# Notebook: fitting a helical minibinder to a thioredoxin-fold surface

The landmark of this site is a proline. It sits on a helix of the target, a thioredoxin domain-containing protein from *Polysphondylium violaceum* (possibly one domain of a longer chain), with arginines on either side of it in the sequence and acidic residues further along. A binder here has to satisfy a greasy patch and a charged surround at once.

Target sequence: MSIIEIKSASQFDEELSTNELVIIYYTAKWCRAIGPAVRVLGEDNPSVIFLKVDIDLVSDHPLVKSVTSLPHFVSRKNGVEIEEFTGASPDNLKKMIAELVK

Starting binder, 92 residues: NKSNMTREELAREFKAYFYAQANAAGGMTEQEKELLVKPAQEGFRRFGGEEEAVLSFVVRQVSKLSRKYGISDEIVYQFLAYLEEFFDLFVN

Folding the sequences together gives this model.
């Protein structure tokens, strides 16, 4: 399982700086519909590190403060943001993963 | 964790919950229900009410079953949602 639950701003910075292929999964307790798809796609794509960020728990990080709608997904390759989208769309998440691993 | 259920009680109670939800919603075949419920019951038997351990095990097993039997992504996601709901309502 390649999902890391982010519990602090310092952990977030550390994981963003150390992992090559990252998808940031911004969520909250009330926003769980996409969870099953994230778990299955994470299992099927072990080279991608999913950072699960509950915006209510990590509210003091600058990237978290900029999130206005949930769920929100951002892909990063070697620290560079590649794509982002909002919404519980397994198809869009599959597309994001496919582009990221090219 | 508030649950006092044993591993066998968890396995039994999840099956009852899952069948009730799946039968009410429709769309899942009897074969799909039987195939999907077994790894969840095994997860409870192995890990008890430890949600992340159970979900991690079940996702791995269900991904294999989905490929082997052609179970659609929608059915797999529906099943995992029922498992998460069960944890929310009866375990955590």
């Amino acid at each position: 399982m390649s999902i890391i639950e982010i519990k602090s701003a310092s952990q977030f910075d550390e994981e963003l700086s150390t992992n090559e292929l990252v998808i940031i999964y911004y969520t909250a307790k009330w926003c769980r519909a996409i969870g099953p798809a994230v778990r299955v796609l994470g299992e099927d794509n072990p080279s991608v590190i999913f950072l699960k960020v509950d915006i209510d728990l990590v509210s003091d990080h600058p990237l978290v403060k900029s999130v206005t709608s949930l769920p929100h997904f951002v892909s990063r390759k070697n620290g560079v943001e590649i794509e982002e989208f909002t919404g519980a769309s397994p198809d869009n998440l599959k597309k994001m993963i496919a582009e990221l691993v090219k | 964790n508030k649950s006092n259920m044993t591993r066998e009680e968890l396995a039994r109670e999840f099956k009852a919950y899952f069948y009730a939800q799946a039968n009410a919603a429709g769309g899942m075949t009897e074969q799909e229900k039987e195939l999907l419920v077994k790894p969840a019951q095994e997860g409870f038997r192995r890990f008890g009410g430890e949600e992340e351990a159970v979900l991690s095990f079940v996702v791995r097993q269900v991904s294999k079953l989905s490929r082997k039997y052609g179970i659609s992504d929608e059915i797999v996601y529906q099943f995992l949602a029922y498992l998460e709901e069960f944890f929310d309502l009866f375990v955590n």

The proline is P36. In the starting model, Y77 on the binder's helix 4 covers it along with the target's A37, V40 and P90, and L80 and E84 touch it too. E84 also forms a salt bridge with the target's R39, as does E52 on helix 3. Further salt bridges join the binder's E51 and D88 to R32, R60 to E43, R67 to D44 and D73 to K94.

All the structures here, and the judgments of better or worse drawn from them at the interface, were computed; nothing was measured. Each step was compared with the incumbent, the best design up to that point.

## Around P36 and R39

Step 1 combined L55F and Y77W. The double variant looked like a much worse binder than the incumbent, by prediction, and was dropped. L55, on helix 3, had rested against the target's R39, while Y77 covered P36, A37, V40 and P90. The model could not settle where either new side chain sits, so their contacts are unknown. Both replacements are bulkier, and crowding is a possible reason.

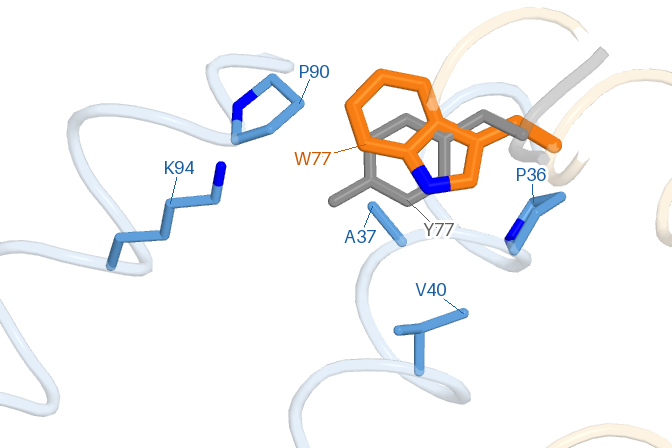
Close-up of Y77W near the target's P36, A37, V40, P90 and K94, with the old side chain gray, the new one orange and the target's residues blue. These views use one predicted model apiece and draw its polar contacts as dashes; the text goes by what most predictions agree on, which may be fewer bonds.

Step 2 combined S63T and E84T. Predicted binding strength for this variant seemed far lower than for the incumbent, which stayed in place. S63 had only grazed the target's V40, E43 and D44; E84 had touched P36 and bridged R39. Neither threonine was placed reliably. Threonine carries no charge, so T84 could not replace the salt bridge to R39, which may be part of the loss.

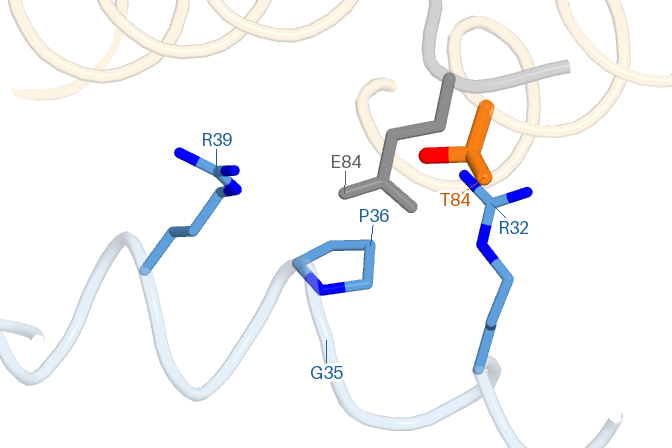
Close-up of E84T with the target's R32, G35, P36 and R39.

Step 3 combined Y77W and A81D. Scored against the incumbent, the pair drew a computed verdict of strongly detrimental, and it was not kept. A81 had made only light contact with P36, next to the broad contact made by Y77. The variant's pose was again uncertain. An aspartate brings charge toward a nonpolar proline, a plausible mismatch, though W77 came along with it and the two effects cannot be separated.

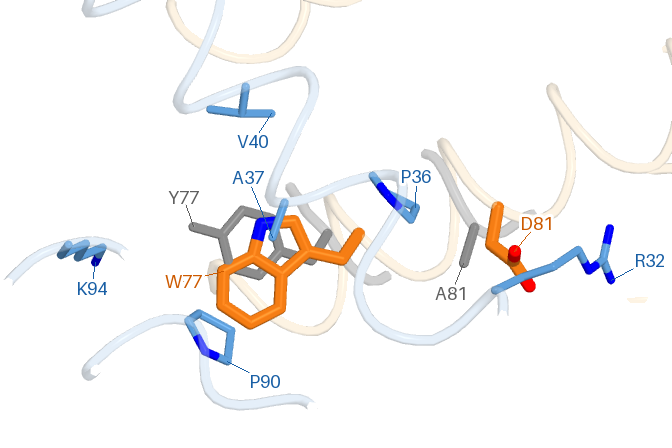
Close-up of Y77W and A81D with the target's R32, P36, A37, V40, P90 and K94.

Step 4 combined Y77V and L80W. Predicted binding verdict with both in the binder: much worsened, so the incumbent stood. Y77 and L80 both lie on P36, and Y77 reaches A37, V40 and P90 as well. No dependable arrangement emerged for V77 or W80. Valine is much smaller than tyrosine and has no ring, so it probably could not cover the same four residues.

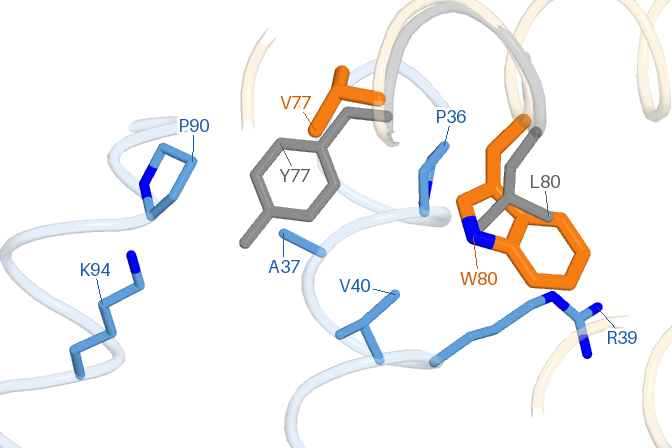
Close-up of Y77V and L80W, laid onto the earlier design's pose, with the target's P36, A37, R39, V40, P90 and K94.

Step 5 combined L55I and A81V. With these edits introduced, the complex with the target was predicted to be weaker, and the incumbent was retained. L55 had lain against R39 and A81 had brushed P36. Both changes are modest and keep the side chains nonpolar. The new contacts could not be read with confidence, and nothing in the old ones explains the setback.

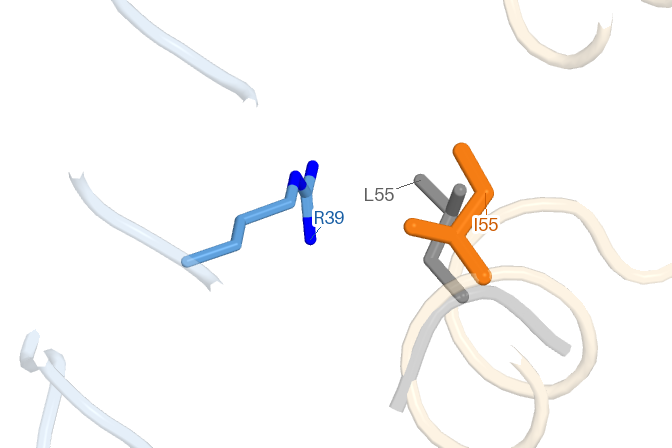
Close-up of L55I with the target's R39.

Step 6 combined Y77F and E84M. The pair was likely, relative to the incumbent, to be detrimental to binding in the model, so neither edit went forward. F77 keeps the aromatic ring that covered P36, A37, V40 and P90 but drops the hydroxyl. M84 gives up the charge that had paired with R39, perhaps the clearer cost. The variant's own contacts remained unresolved.

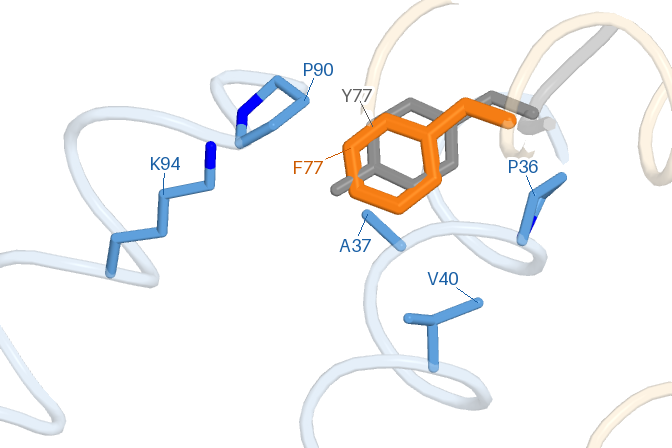
Close-up of Y77F with the target's P36, A37, V40, P90 and K94.

## The charged surround: E43, R32, E5 and D44

Step 7 combined R60F and E84K. This variant looked, in the computed comparison, like a much worse binder than the incumbent, and was set aside. R60 had both touched and salt-bridged the target's E43; E84 had bridged R39. The new side chains had no trustworthy placement. By charge alone, phenylalanine cannot pair with E43 and lysine should repel R39, which may account for the result.

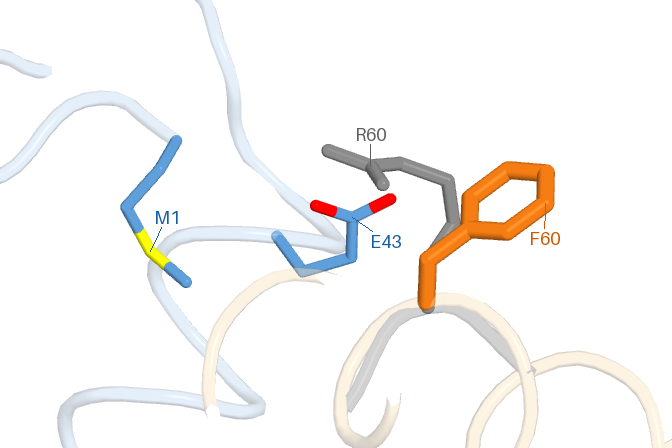
Close-up of R60F, laid onto the earlier design's pose, with the target's M1 and E43.

Step 8 combined E51D and E52L. Predicted binding strength seemed far lower than for the incumbent, which held its place. E51 had bridged R32. E52 had bridged R39 while sitting close to the target's E5, an unfavorable pairing of like charges. Leucine would relieve that tension but also forfeit the attraction to R39, and the latter may have mattered more. How the variant actually sits was unclear.

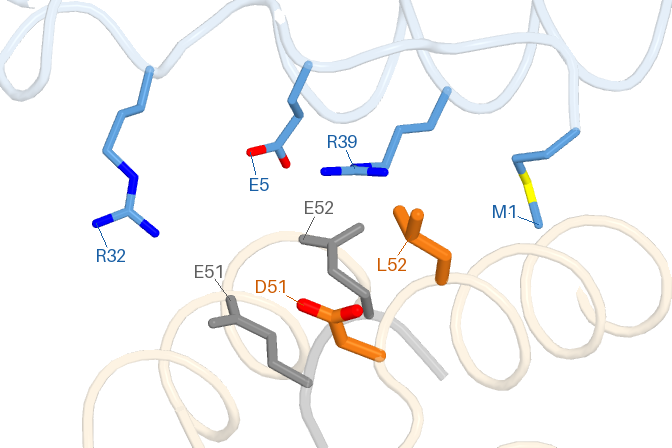
Close-up of E52L and E51D with the target's M1, E5, R32 and R39.

Step 9 combined L55V and L80Y. Scored as a pair, they received a predicted verdict of strongly detrimental, leaving the incumbent unchanged. The two leucines had rested on R39 and P36 respectively. Valine is shorter than leucine and tyrosine is larger and more polar, so a poorer fit at either place is conceivable. The uncertain model does not show which edit did the harm.

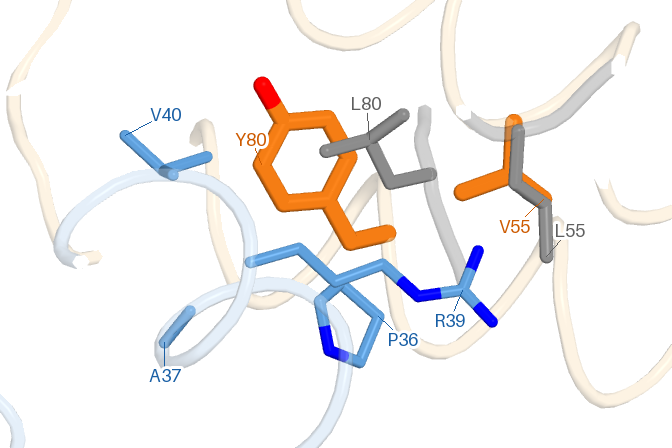
Close-up of L80Y and L55V with the target's P36, A37, R39 and V40.

Step 10 combined E52P and R67K. Predicted binding verdict with both in the binder: much worsened, and the incumbent survived. E52 had its bridge to R39, and R67 had one to D44. K67 keeps the positive charge that D44 calls for. Proline is poorly tolerated inside a helix, so P52 is the likelier source of trouble, though the pose was too uncertain to confirm it.

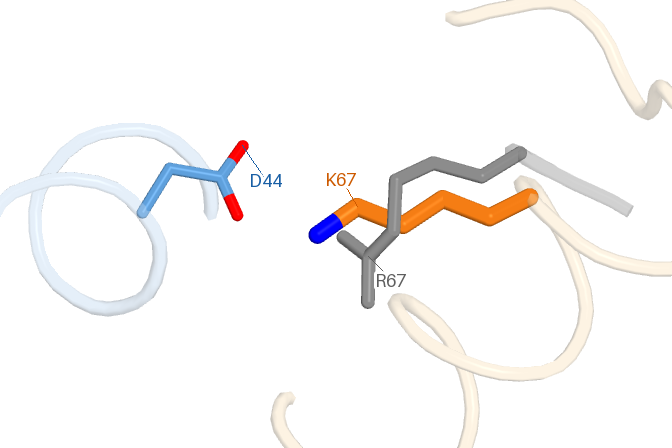
Close-up of R67K with the target's D44.

## Along V40 and D44, and across to R32

Step 11 combined S56N and S63R. With these edits introduced, the complex with the target was predicted to be much tighter, and both were carried forward in a new incumbent. S56 had only skimmed the target's M1; N56 rested against it properly. S63 had made faint contact with V40, E43 and D44; R63 lay against V40 and E43 and formed a salt bridge with D44. The long, positively charged arginine suits that acidic neighbor, a reasonable inference, but N56 arrived with it and may share the credit.

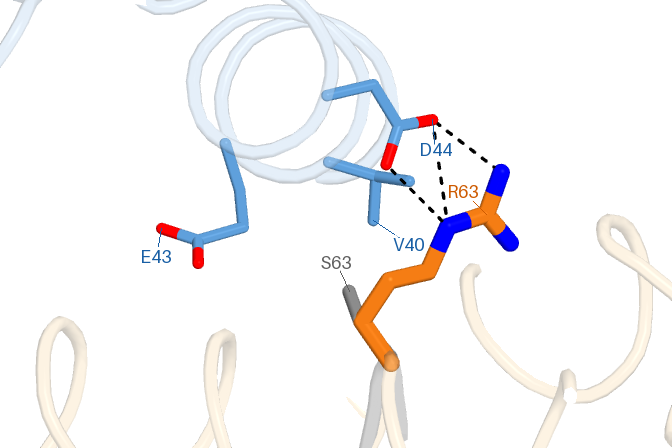
Close-up of S63R with the target's V40, E43 and D44.

Step 12 combined L55M and D88I. The pair was likely, relative to the incumbent, to be beneficial for binding by the model's estimate, and it became the new incumbent. M55 kept the contact with R39. D88 had bridged R32, whereas I88 lay against that same arginine without a charge. An arginine side chain has a nonpolar stretch as well as its charge, which may be why isoleucine is accepted here. The gain belongs to the pair.

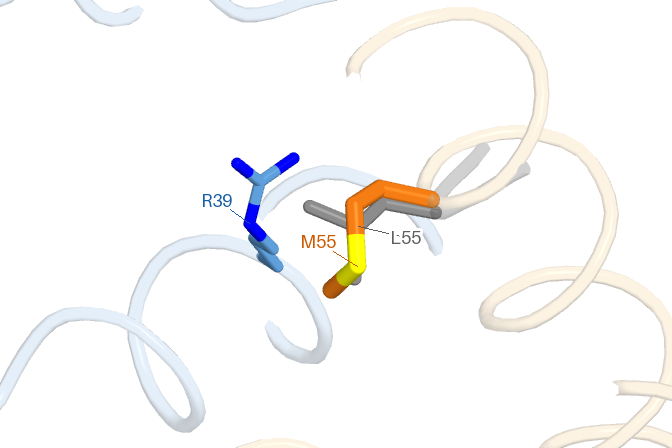
Close-up of L55M with the target's R39.

Step 13 combined M55E and V59W. This variant looked like a much worse binder than the incumbent in the predictions, so M55 and V59 stayed. M55 had touched R39, and V59 had touched R39 and E43. A glutamate near R39 might have been expected to help by charge, yet the pair failed. Tryptophan is far larger than valine and may not have fitted, but the contacts could not be resolved.

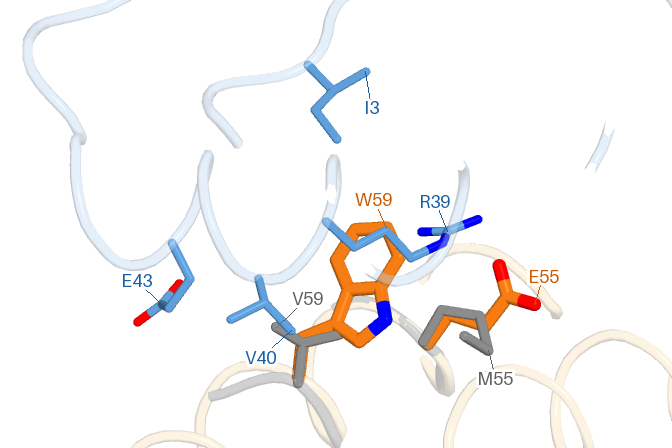
Close-up of V59W and M55E, laid onto the earlier design's pose, with the target's I3, R39, V40 and E43.

Step 14 combined E52D and R63I. Predicted binding strength seemed lower than for the incumbent, and the edits were discarded. This time the contacts were legible. D52 lost the bridge to R39 yet remained near E5, keeping the repulsion without the compensation. I63 touched V40, E43 and D44 but had no charge with which to bridge D44. Losing two salt bridges is a likely reason for the decline.

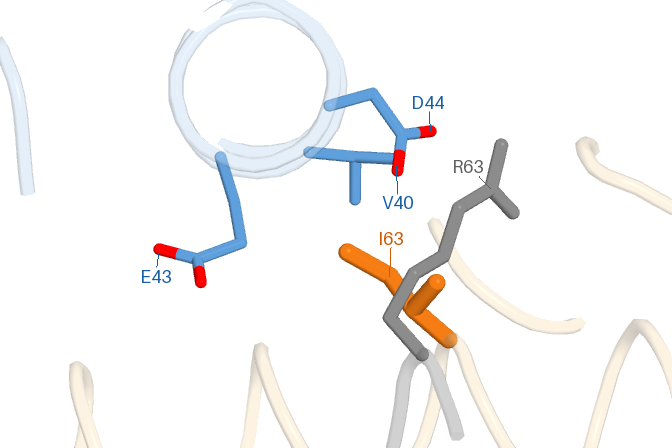
Close-up of R63I with the target's V40, E43 and D44.

Step 15 combined E84W and I88Q. Scored together, they drew a computed verdict of strongly detrimental; the incumbent was kept. E84 had bridged R39 and I88 had lain against R32. Tryptophan is neutral as well as bulky, so it could not keep the bridge, a probable cost. Glutamine is polar where isoleucine was not, but no firm placement was available to test its part.

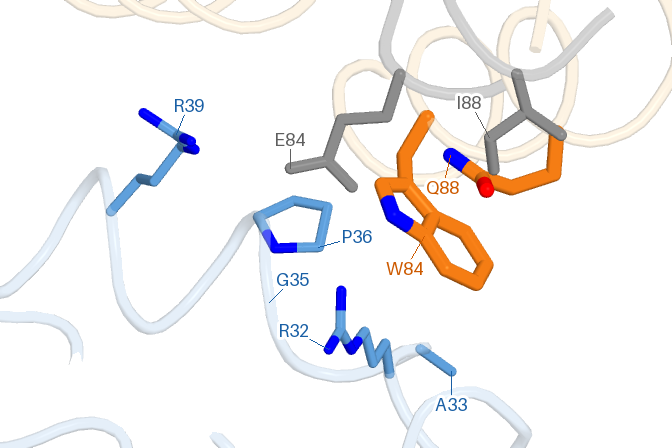
Close-up of E84W and I88Q with the target's R32, A33, G35, P36 and R39.

Step 16 combined D73S and I88T. Predicted binding verdict with both in the binder: much worsened, with no change of incumbent. D73 had bridged the target's K94; S73 held no lasting contact. T88 only grazed R32, where I88 had rested firmly. Elsewhere, the bridge from R67 to D44 disappeared, while V59 gained contact with V40. The lost charge pairs probably outweighed that gain.

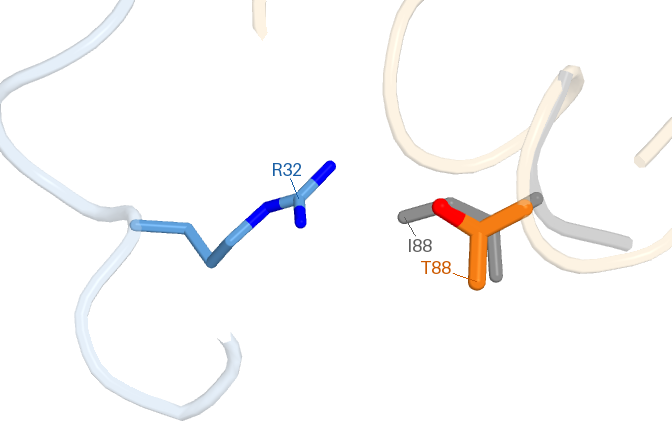
Close-up of I88T with the target's R32.

## E43, P36 and D44 revisited

Step 17 combined R60F and V76A. With these edits introduced, the complex with the target was predicted to be much weaker, and the incumbent remained. R60 had touched and bridged E43, and V76 had lightly met V40. As in step 7, phenylalanine offers E43 no charge partner, a likely handicap. Alanine is also smaller than valine, and the unsettled pose does not divide the blame.

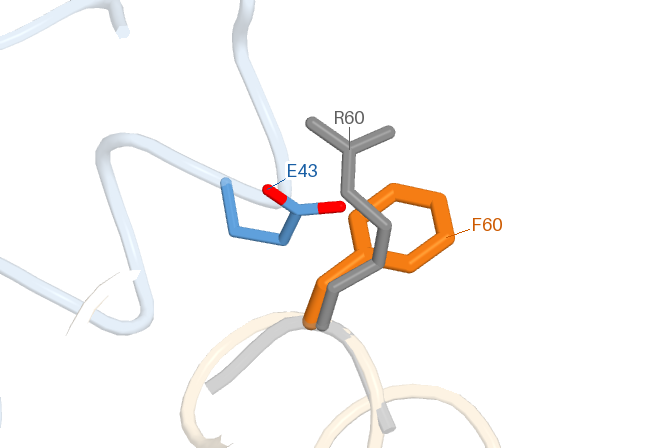
Close-up of R60F, laid onto the earlier design's pose, with the target's E43.

Step 18 combined Q61E and L80I. The pair was likely, relative to the incumbent, to be beneficial for binding on prediction, and both edits were carried forward. Position 61 had no steady target contact before or after. I80 stayed on P36, as L80 had. The visible gains were elsewhere: V59 reached V40, and the binder's E85 formed a salt bridge with R32. That new charge pair may have helped, though the contacts do not show how the edits produced it.

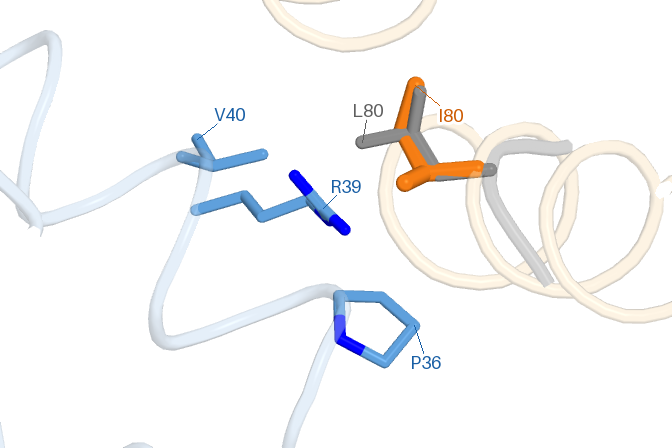
Close-up of L80I with the target's P36, R39 and V40.

Step 19 combined R67E and A81Q. This variant looked like a worse binder than the incumbent by prediction, and was not adopted. R67 had bridged D44; E67 kept no steady contact, as expected when a negative charge faces another. Q81 still only brushed P36, much as A81 had. The bridge between E85 and R32 was also lost.

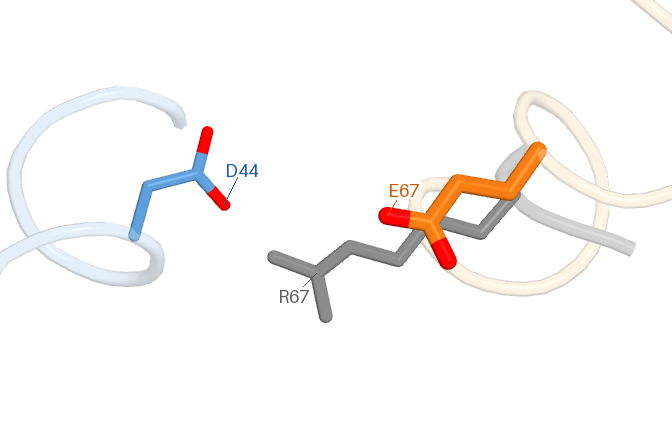
Close-up of R67E with the target's D44.

The best design overall was therefore the one from step 18, predicted to be far better than the start. It carries S56N, S63R, L55M, D88I, Q61E and L80I.

Final binder: NKSNMTREELAREFKAYFYAQANAAGGMTEQEKELLVKPAQEGFRRFGGEEEAVMNFVVREVRKLSRKYGISDEIVYQFIAYLEEFFILFVN

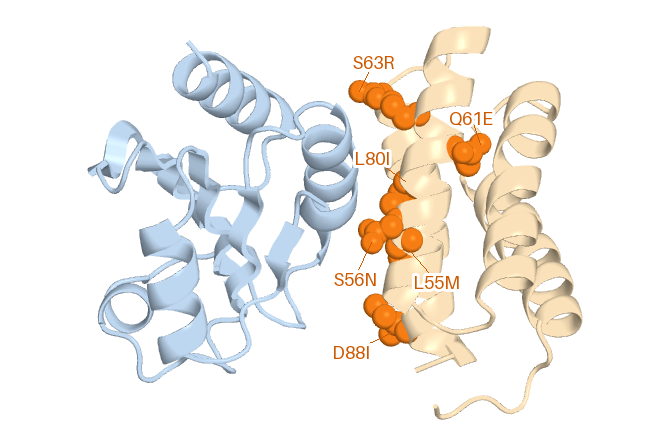
The whole final complex, target pale blue and binder pale orange, with the side chains that differ from the start shown as orange spheres.

## What this target wants from a binder

The predictions favor a nonpolar center held in place by well-matched charges. Over P36, A37, V40 and P90, they favor tyrosine at binder position 77: tryptophan, valine and phenylalanine all accompanied losses, though always with a second edit. At 80, beside P36, leucine served and isoleucine was part of a gain, while variants with tryptophan or tyrosine fared much worse.

Around the arginines, the model favors a glutamate at 84 and another at 52, both bridging R39. Every variant that replaced either one lost ground, including the shortening of E52 to aspartate. At 55, also against R39, methionine came with a gain; phenylalanine, isoleucine, valine and glutamate came with losses. Near R32, isoleucine at 88 appeared in an improvement, while glutamine and threonine appeared in large setbacks.

For the acidic side, the predictions favor arginine at 60 facing E43, and at 63 and 67 facing D44. At 63, arginine did better in its pairing than threonine or isoleucine did in theirs. Aspartate at 73 suits K94 by charge, and its one replacement, serine, lost that bridge.

What to avoid, on this evidence, is giving up a matched charge, placing like charges together, or forcing bulk into the center. Because edits always came in pairs, these remain leanings rather than isolated effects, and whether any of these designs binds is unknown.